The binder covers a mixed surface on a bacterial DUF5678 domain-containing protein: an extended stretch at the start of the chain, parts of two helices, and a strand with the loop leading into it.

Target sequence: MKLPTTNEEMEAIYNRYVKPLEGQYWGKFVAVCLDGRVLLGDDELQLFQEALHQFGSGNFVMMRVGLKAVGKIR

Starting design, an 86-residue minibinder: MKLVKKVVPENVDELVEVVKEALKEGKIVEIARKKEPSEPLVELTSENDAEVKPIEVEGEAYLRIEFKQSAIIYLFAKALVVFIYD

Predicted structure:
């Protein structure tokens, strides 16, 4: 599976793995492994380090729970 | 799509500058592992509106690509080749 780079790919990952977390974890960083495992954290750098160890380089994407793209109006 | 440049960056700073300059010029940027150059990890254009920066964790350098949707990906800098297309 390839890392997401399009708005559609990122939105699909967000809706599948991150959207369910909005009720309890709003504002957290989330590392989503390409196989669907997730890690949550309050700090980007610490979470990145954990995700590197658990998921491996190039096998995850970092997102924010509930964060919308800057400049999106909806 | 016409290949105009291939770069194997020597360090993460060169990698960042090559990618940023190509995007600024409106080019298409593909980044792949040197070991699998025909299988791009990521393809970028100016439409992604991505912020590209170096980051270091535990002594290893990574290319940090933050997309407008707040998604961030990290690519290990030492193992990459960059293809630039018109």
């Amino acid at each position: 599976m390839k890392l997401p780079t399009t708005n559609e790919e990122m939105e699909a990952i967000y809706n599948r793995y991150v959207k369910p977390l909005e009720g309890q974890y709003w504002g957290k960083f989330v590392a989503v492994c390409l196989d669907g495992r997730v890690l949550l954290g309050d700090d980007e750098l610490q979470l990145f380090q954990e995700a590197l160890h658990q998921f491996g380089s190039g096998n995850f994407v970092m997102m924010r729970v509930g964060l919308k793209a800057v400049g999106k109006i909806r | 799509m016409k290949l105009v440049k291939k770069v194997v960056p020597e360090n993460v700073d060169e990698l960042v500058e090559v990618v940023k300059e190509a995007l600024k010029e409106g080019k298409i940027v593909e980044i792949a592992r040197k070991k699998e150059p025909s299988e791009p990890l990521v393809e970028l254009t100016s439409e992604n509106d991505a912020e590209v920066k170096p980051i270091e964790v535990e002594g290893e350098a990574y290319l940090r690509i933050e997309f407008k949707q707040s998604a961030i990906i990290y690519l290990f800098a030492k193992a990459l080749v960059v293809f630039i297309y018109d």

All structures here are modelled, and every verdict on binding is a prediction drawn from the modelled interface, not a measurement. Each round makes substitutions in the template, the best binder so far, and is compared with it.

Problem: Round 1 makes E10->K and Q69->S in binder loops. E10 has no steady target contact, while Q69 hydrogen-bonds to target N7. What happens?

Solution: The predicted effect is positive, and both substitutions enter the template. K10 stays off the target, and S69 only brushes target M10 and K68 to V70. The N7 bond seems dispensable, but the contacts do not explain the gain.

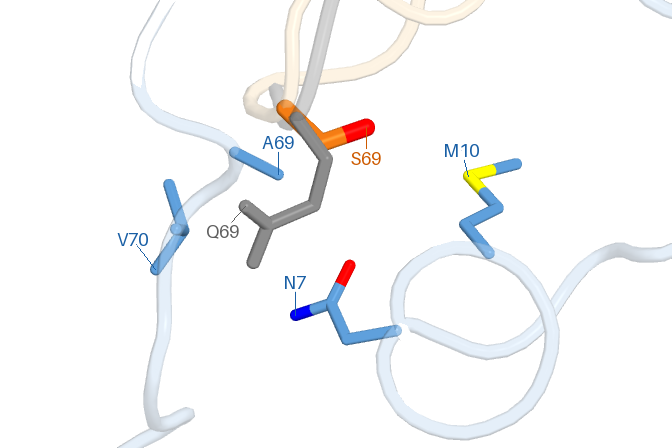
Q69->S near target N7, M10, A69 and V70, with the old side chain gray, the new one orange and the target blue. The close-ups each come from a single predicted structure, whose polar contacts are dashed; only those that persist from model to model count as bonds in the text.

Problem: Round 2 tries S69->D, A71->I and I73->V. Besides the light contacts of S69, strand residue A71 rests on target M10 and M63, and I73 on target L3. How does this fare?

Solution: The predicted effect is strongly negative, and the binder cannot be placed reliably. Isoleucine may crowd the space alanine occupies, though any of the three could be responsible.

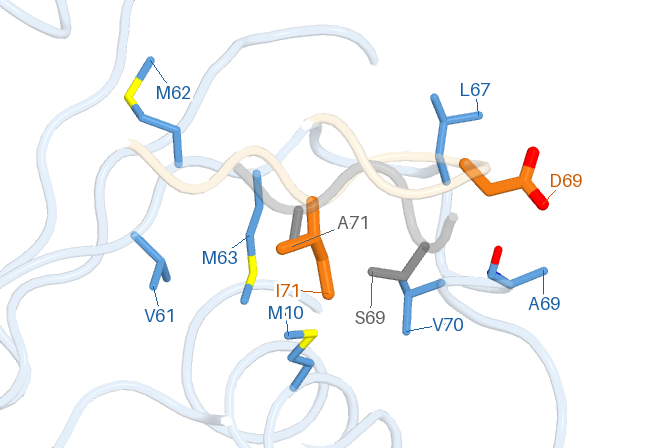
A71->I and S69->D near target M10, M63 and V70.

Problem: Round 3 combines R64->E, A71->M and L75->R. R64 forms a salt bridge with target E44, A71 meets the target's two methionines, and L75 grazes target L3. What follows?

Solution: A strongly negative effect is predicted, with no dependable binding arrangement. Charge repulsion from target E44 and extra bulk at binder position 71 are both plausible causes.

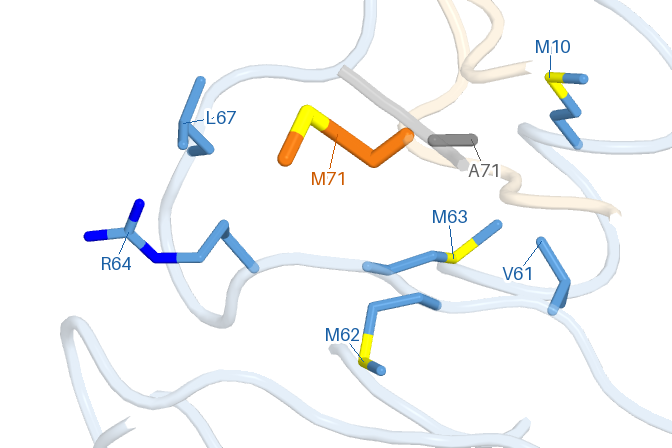
A71->M, overlaid on the template's pose, near target M10 and M63.

Problem: Round 4 makes V57->F and Y62->F, on neighbouring binder strands. Both old residues touch target F48 and L52, and V57 also reaches target Q49. What is the result?

Solution: The predicted effect is negative. Both phenylalanines keep those partners and backbone bonds appear elsewhere, but binder I55 leaves target L45 and binder E58 loses target Q49. Those losses may outweigh the gains.

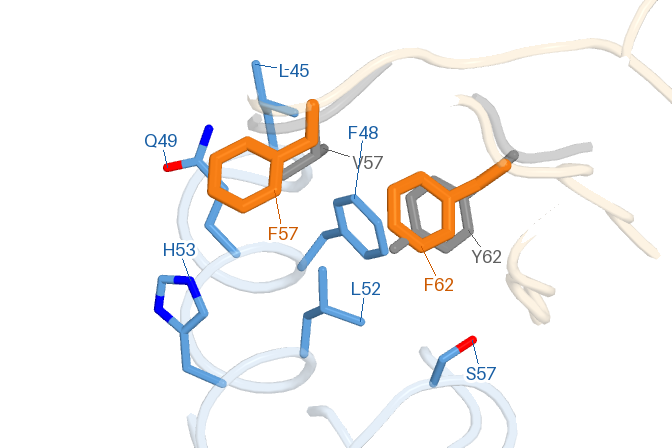
V57->F and Y62->F near target F48, Q49 and L52.

Problem: Round 5 tries V42->H, F67->I and Y74->V. V42 lies against target T5, and F67 against target T5 and M10. Y74 hydrogen-bonds to target E44 and covers target F48, F60 and M62. What changes?

Solution: The predicted effect is large and negative, leaving the binder's position uncertain. Removing two aromatic rings probably takes away much of the nonpolar contact.

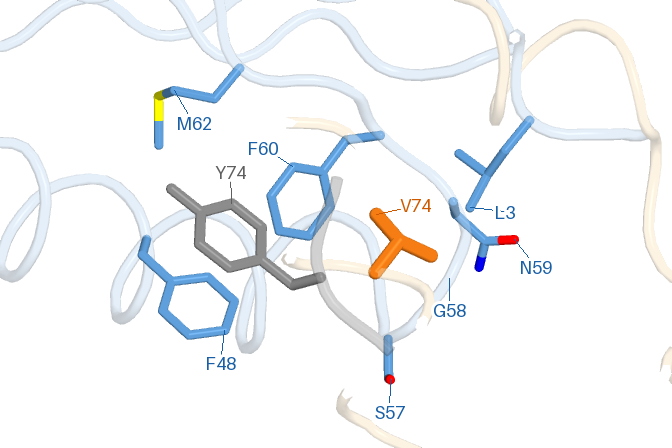
Y74->V, overlaid on the template's pose, near target F48, F60 and M62.

Problem: Round 6 makes R64->D and Y74->M, replacing two binder residues that bond to target E44. How does the design respond?

Solution: Here the predicted effect is strongly negative. D64 has no steady partner, and M74 keeps only target F48. Methionine probably covers this patch less well than a flat ring, and aspartate may be repelled by E44.

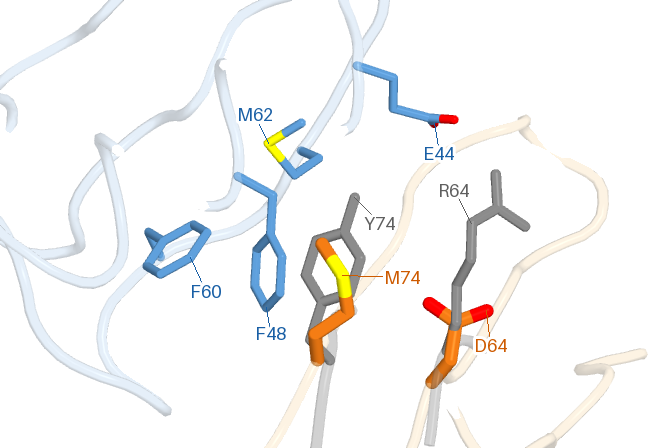
Y74->M and R64->D near target E44, F48, F60 and M62.

Problem: Round 7 pairs D13->E with Y62->F. Helix residue D13 has no steady target contact, and Y62 sits on target F48 and L52. Which way does it go?

Solution: The predicted effect is negative. E13 stays off the target and F62 keeps the same partners, so the contacts offer no explanation.

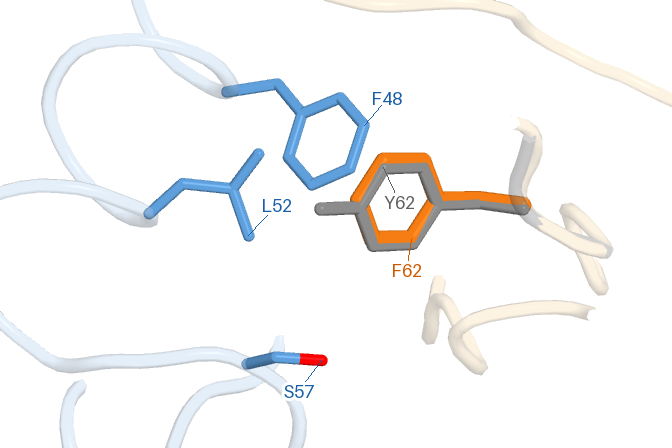
Y62->F near target F48, L52 and S57.

Problem: Round 8 tries R64->L and Y74->I, putting nonpolar side chains in place of the salt bridge to target E44 and the ring on target F48, F60 and M62. What results?

Solution: A negative effect is predicted. The binder shifts, bringing L64 onto target F48 and I74 onto target L3. These contacts apparently fall short of replacing the old ones.

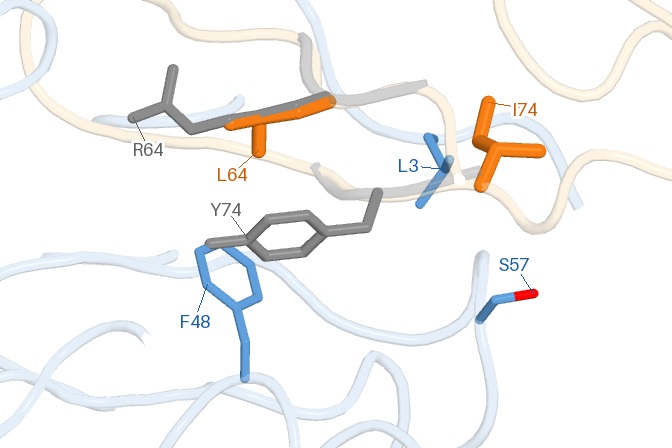
Y74->I and R64->L near target L3, F48 and S57, with the old binder overlaid on the new pose.

Problem: Round 9 combines Y62->F, K68->P and F76->L. Y62 contacts target F48 and L52, loop residue K68 skims target V70, and F76 skims target S57. What is the verdict?

Solution: The predicted effect is positive, and all three join the template. F62 and P68 keep the old contacts, while L76 makes a backbone hydrogen bond to target S57. Binder R33 gains bonds to target S57 and N59, and binder L41 pairs its backbone with target L3. These may outweigh some lost packing at binder I55 and I72, but no single substitution can be credited.

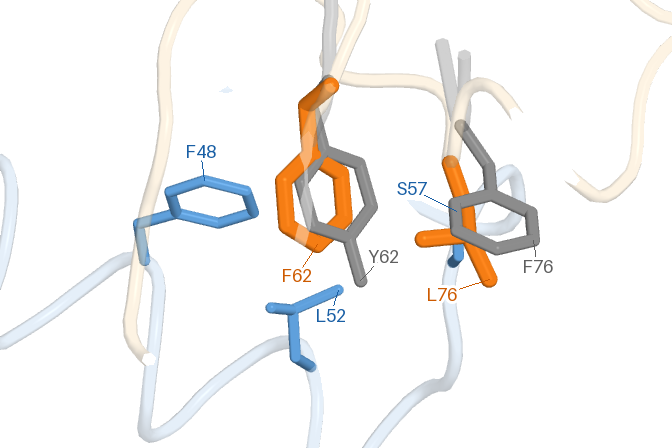
Y62->F and F76->L near target F48, L52 and S57.

Problem: Round 10 makes E58->L and L75->M. Loop residue E58 hydrogen-bonds to target Q49, and L75 lightly touches target L3, S57 and G58. What happens?

Solution: The predicted effect is sharply negative. L58 only grazes target H53, M75 has no steady contact, and the bonds from binder R33 and L41 disappear. A leucine side chain cannot hydrogen-bond to Q49, which may be part of the cost.

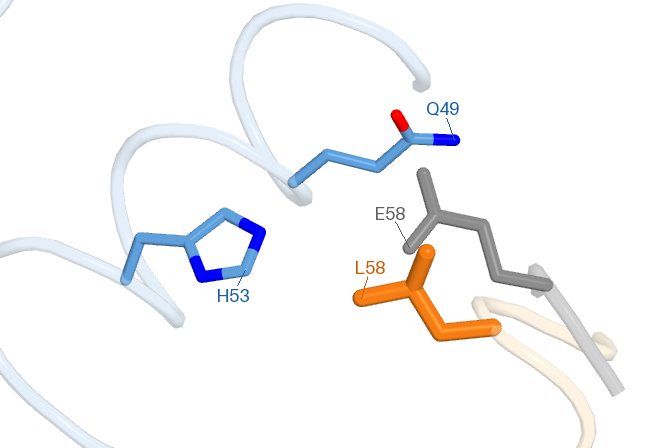
E58->L near target Q49 and H53.

Problem: Round 11 tries R33->Y and I72->N. R33 bonds to target N59 and the backbone of target S57, while I72 pairs backbones with target M62. How does this compare?

Solution: The predicted effect is strongly negative. Y33 keeps only the S57 bond, while N72 keeps the pairing and adds a bond to target E44. Losing the N59 bond may matter, as may asparagine's weaker preference for strands.

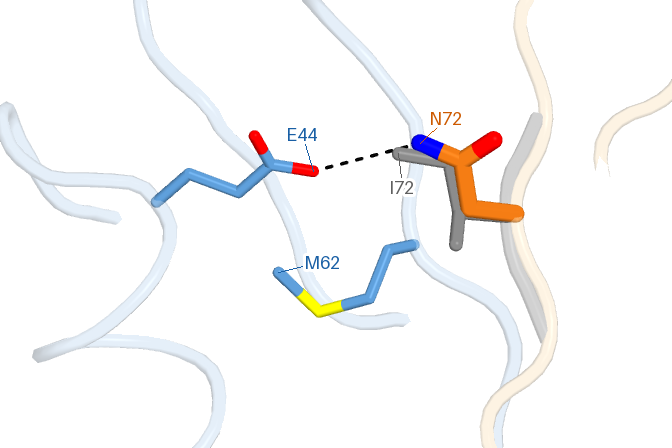
I72->N near target E44 and M62.

Problem: Round 12 makes F67->Y and A71->I. Both old residues touch target M10, with F67 also on target T5 and A71 on target M63. What follows?

Solution: A large negative effect is predicted, and no reliable pose emerges. Both substitutions enlarge side chains beside M10, where room may be scarce.

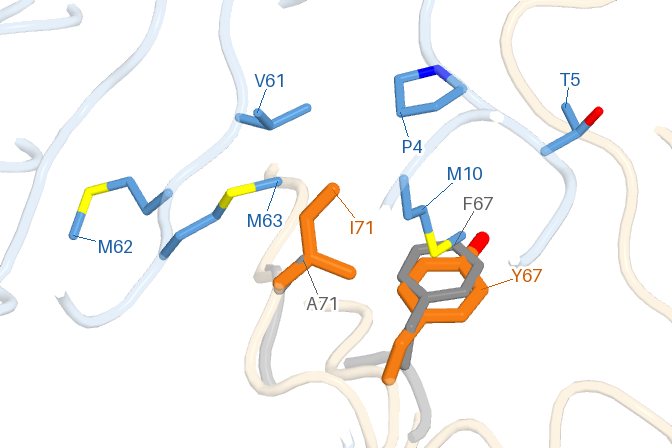
A71->I and F67->Y near target T5, M10 and M63.

Problem: Round 13 pairs P68->L with A71->Y. P68 brushes target V70, and A71 lies against target M10 and M63. What is the result?

Solution: The predicted effect is strongly negative. L68 remains peripheral and Y71 still touches both methionines, but binder R33 loses its bonds, despite some new packing elsewhere. The large ring may push the interface out of alignment.

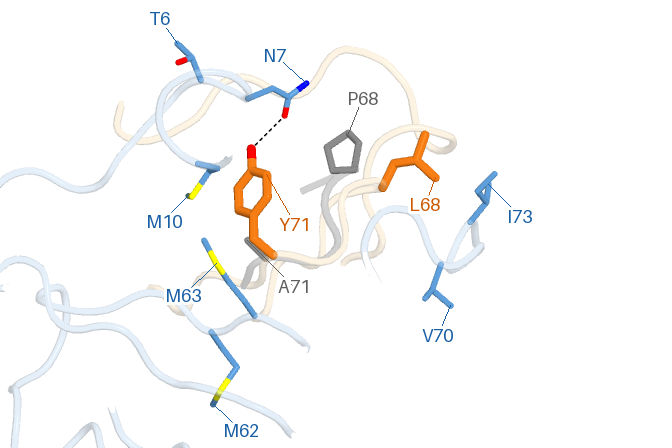
A71->Y and P68->L near target M10, M63 and V70.

Problem: Round 14 combines E43->D, P68->Y and Y74->A. E43 makes a backbone hydrogen bond to target T5, P68 skims target V70, and Y74 contacts target E44, F48 and M62. How does it fare?

Solution: With no trustworthy placement of the binder, the predicted effect is strongly negative. Alanine probably leaves a gap where the ring sat, though the other substitutions may contribute.

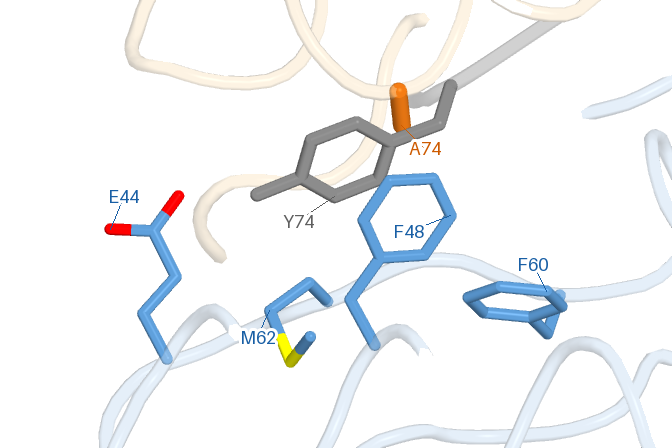
Y74->A, overlaid on the template's pose, near target E44, F48 and M62.

Problem: Round 15 tries E58->Q, A71->V and L75->V. E58 bonds to target Q49, A71 meets target M10 and M63, and L75 grazes target L3, S57 and G58. What do these changes do?

Solution: Their predicted effect is sharply negative. Q58 only brushes Q49, V75 has no steady contact, and V71 keeps its partners while binder R33 loses its bonds. Even valine may be too large at position 71, although the weakened Q49 contact could also be responsible.

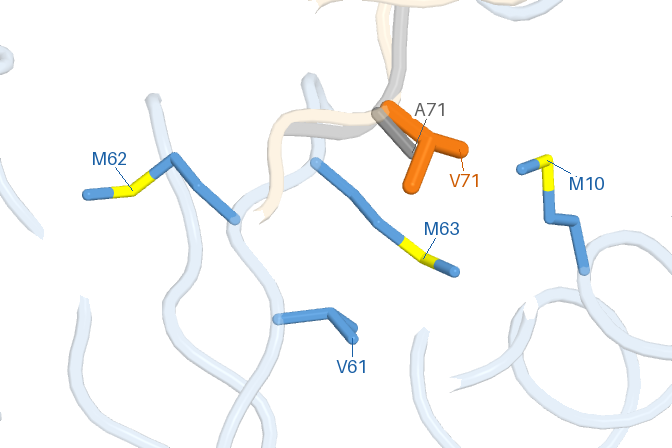
A71->V near target M10, V61, M62 and M63.

Problem: Round 16 makes L41->Q and F67->M. L41 pairs backbones with target L3, and F67 rests on target T5 and M10. Which way does it go?

Solution: The predicted effect is large and negative. Q41 keeps the pairing, but M67 no longer reaches M10. Binder R33 also loses target N59, and binder I73 loses target V61. The phenylalanine ring may be needed to span T5 and M10.

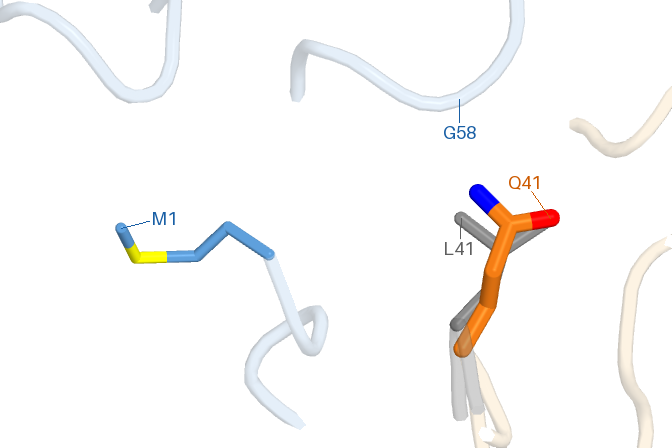
L41->Q near target M1 and G58.

Problem: Round 17 combines V57->F, R64->K and S70->G. V57 touches target F48 and Q49, R64 bridges to target E44, and S70 grazes target M62 and L67. What is the verdict?

Solution: A positive effect is predicted, and the template takes all three. F57 keeps the same partners, K64 preserves the salt bridge, and G70 skims target M62 and A69. The contacts say little about why. V57->F was part of a setback in round 4, so its value may depend on the surrounding sequence.

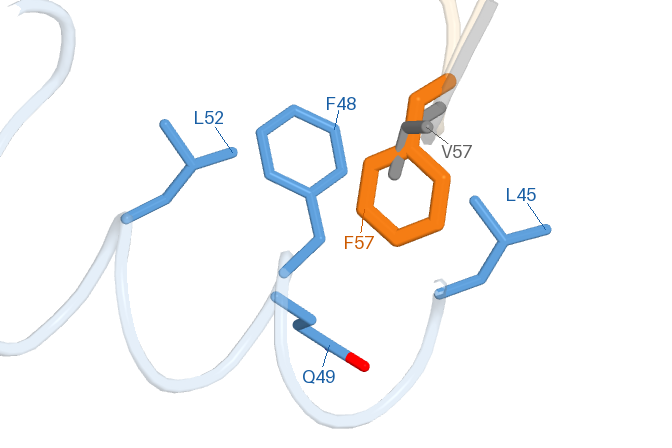
V57->F near target L45, F48, Q49 and L52.

Problem: Round 18 makes L41->I and I55->F. L41 pairs with target L3 and touches target G58, while strand residue I55 now only grazes target F48. What happens?

Solution: The predicted effect is positive, and both substitutions enter the template. I41 keeps the backbone pairing, and F55 lies against target L45 and F48, plausibly filling out that nonpolar patch. Binder E30 gains a salt bridge to target K2, and binder Y74 a backbone bond to target S57. Binder K64 and Y74 both lose their bonds to target E44, which therefore seem optional.

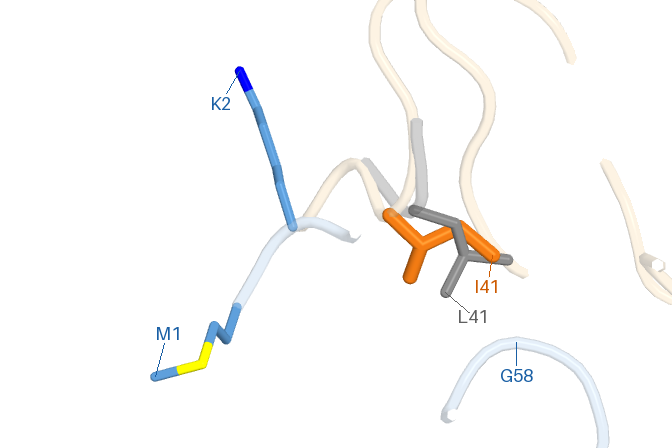
L41->I near target M1, K2 and G58.

Problem: Round 19 tries E30->R and N48->V. E30 bridges to target K2, and loop residue N48 touches target T5 and bonds to its backbone. How does this compare?

Solution: The predicted effect is neutral, so the template stands. R30 has no steady contact, and V48 only brushes T5. Binder V42 regains packing on T5 and binder S69 pairs backbones with target A69, perhaps offsetting the losses around K2 and T5.

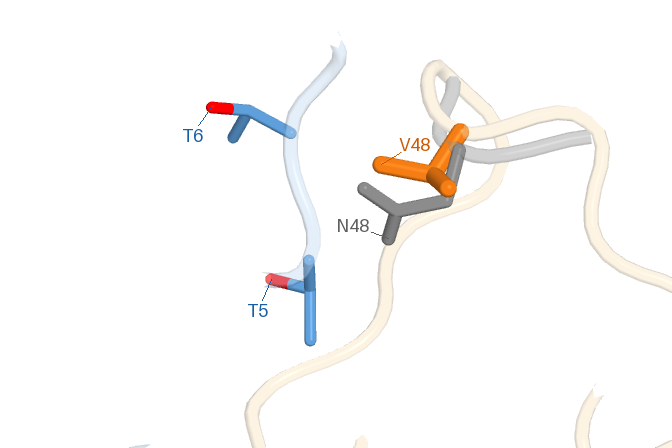
N48->V near target T5 and T6.

The best design is the template from round 18, which carries the substitutions of rounds 1, 9, 17 and 18. It is predicted to bind far better than the start, with a confidently modelled interface.

Final design: MKLVKKVVPKNVDELVEVVKEALKEGKIVEIARKKEPSEPIVELTSENDAEVKPFEFEGEAFLKIEFPSGAIIYLLAKALVVFIYD

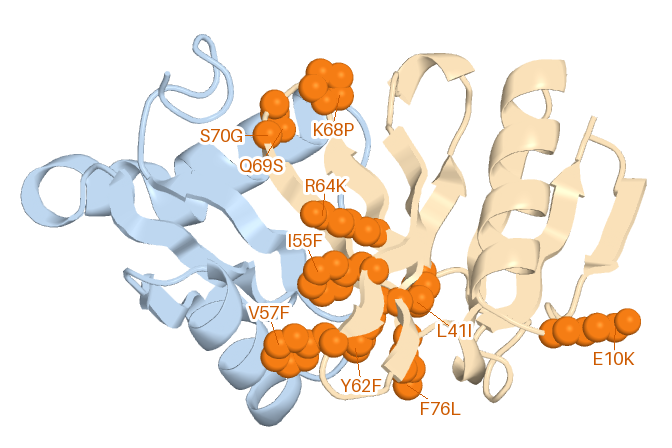
The final complex, with the target pale blue, the binder pale orange and the side chains that differ from the start as orange spheres.

The predictions favor an aromatic cover for the target's helical patch at L45, F48 and L52, supplied by binder F55, F57 and F62, with binder Y74 spanning target F48 and M62. Near target M10, they favor phenylalanine at binder position 67 and a small alanine at 71. Backbone pairing from binder I41 to target L3 and from binder I72 to target M62 holds the strands in place, with binder I73 on target L3 and V61. Around these, the favored polar contacts are binder R33 with target S57 and N59, and binder E58 with target Q49.

Because substitutions always come in groups, the cautions are inferences. The predictions disfavor enlarging binder A71, removing the ring of Y74, replacing F67, E58 or L75, and putting an acid at binder position 64, opposite target E44.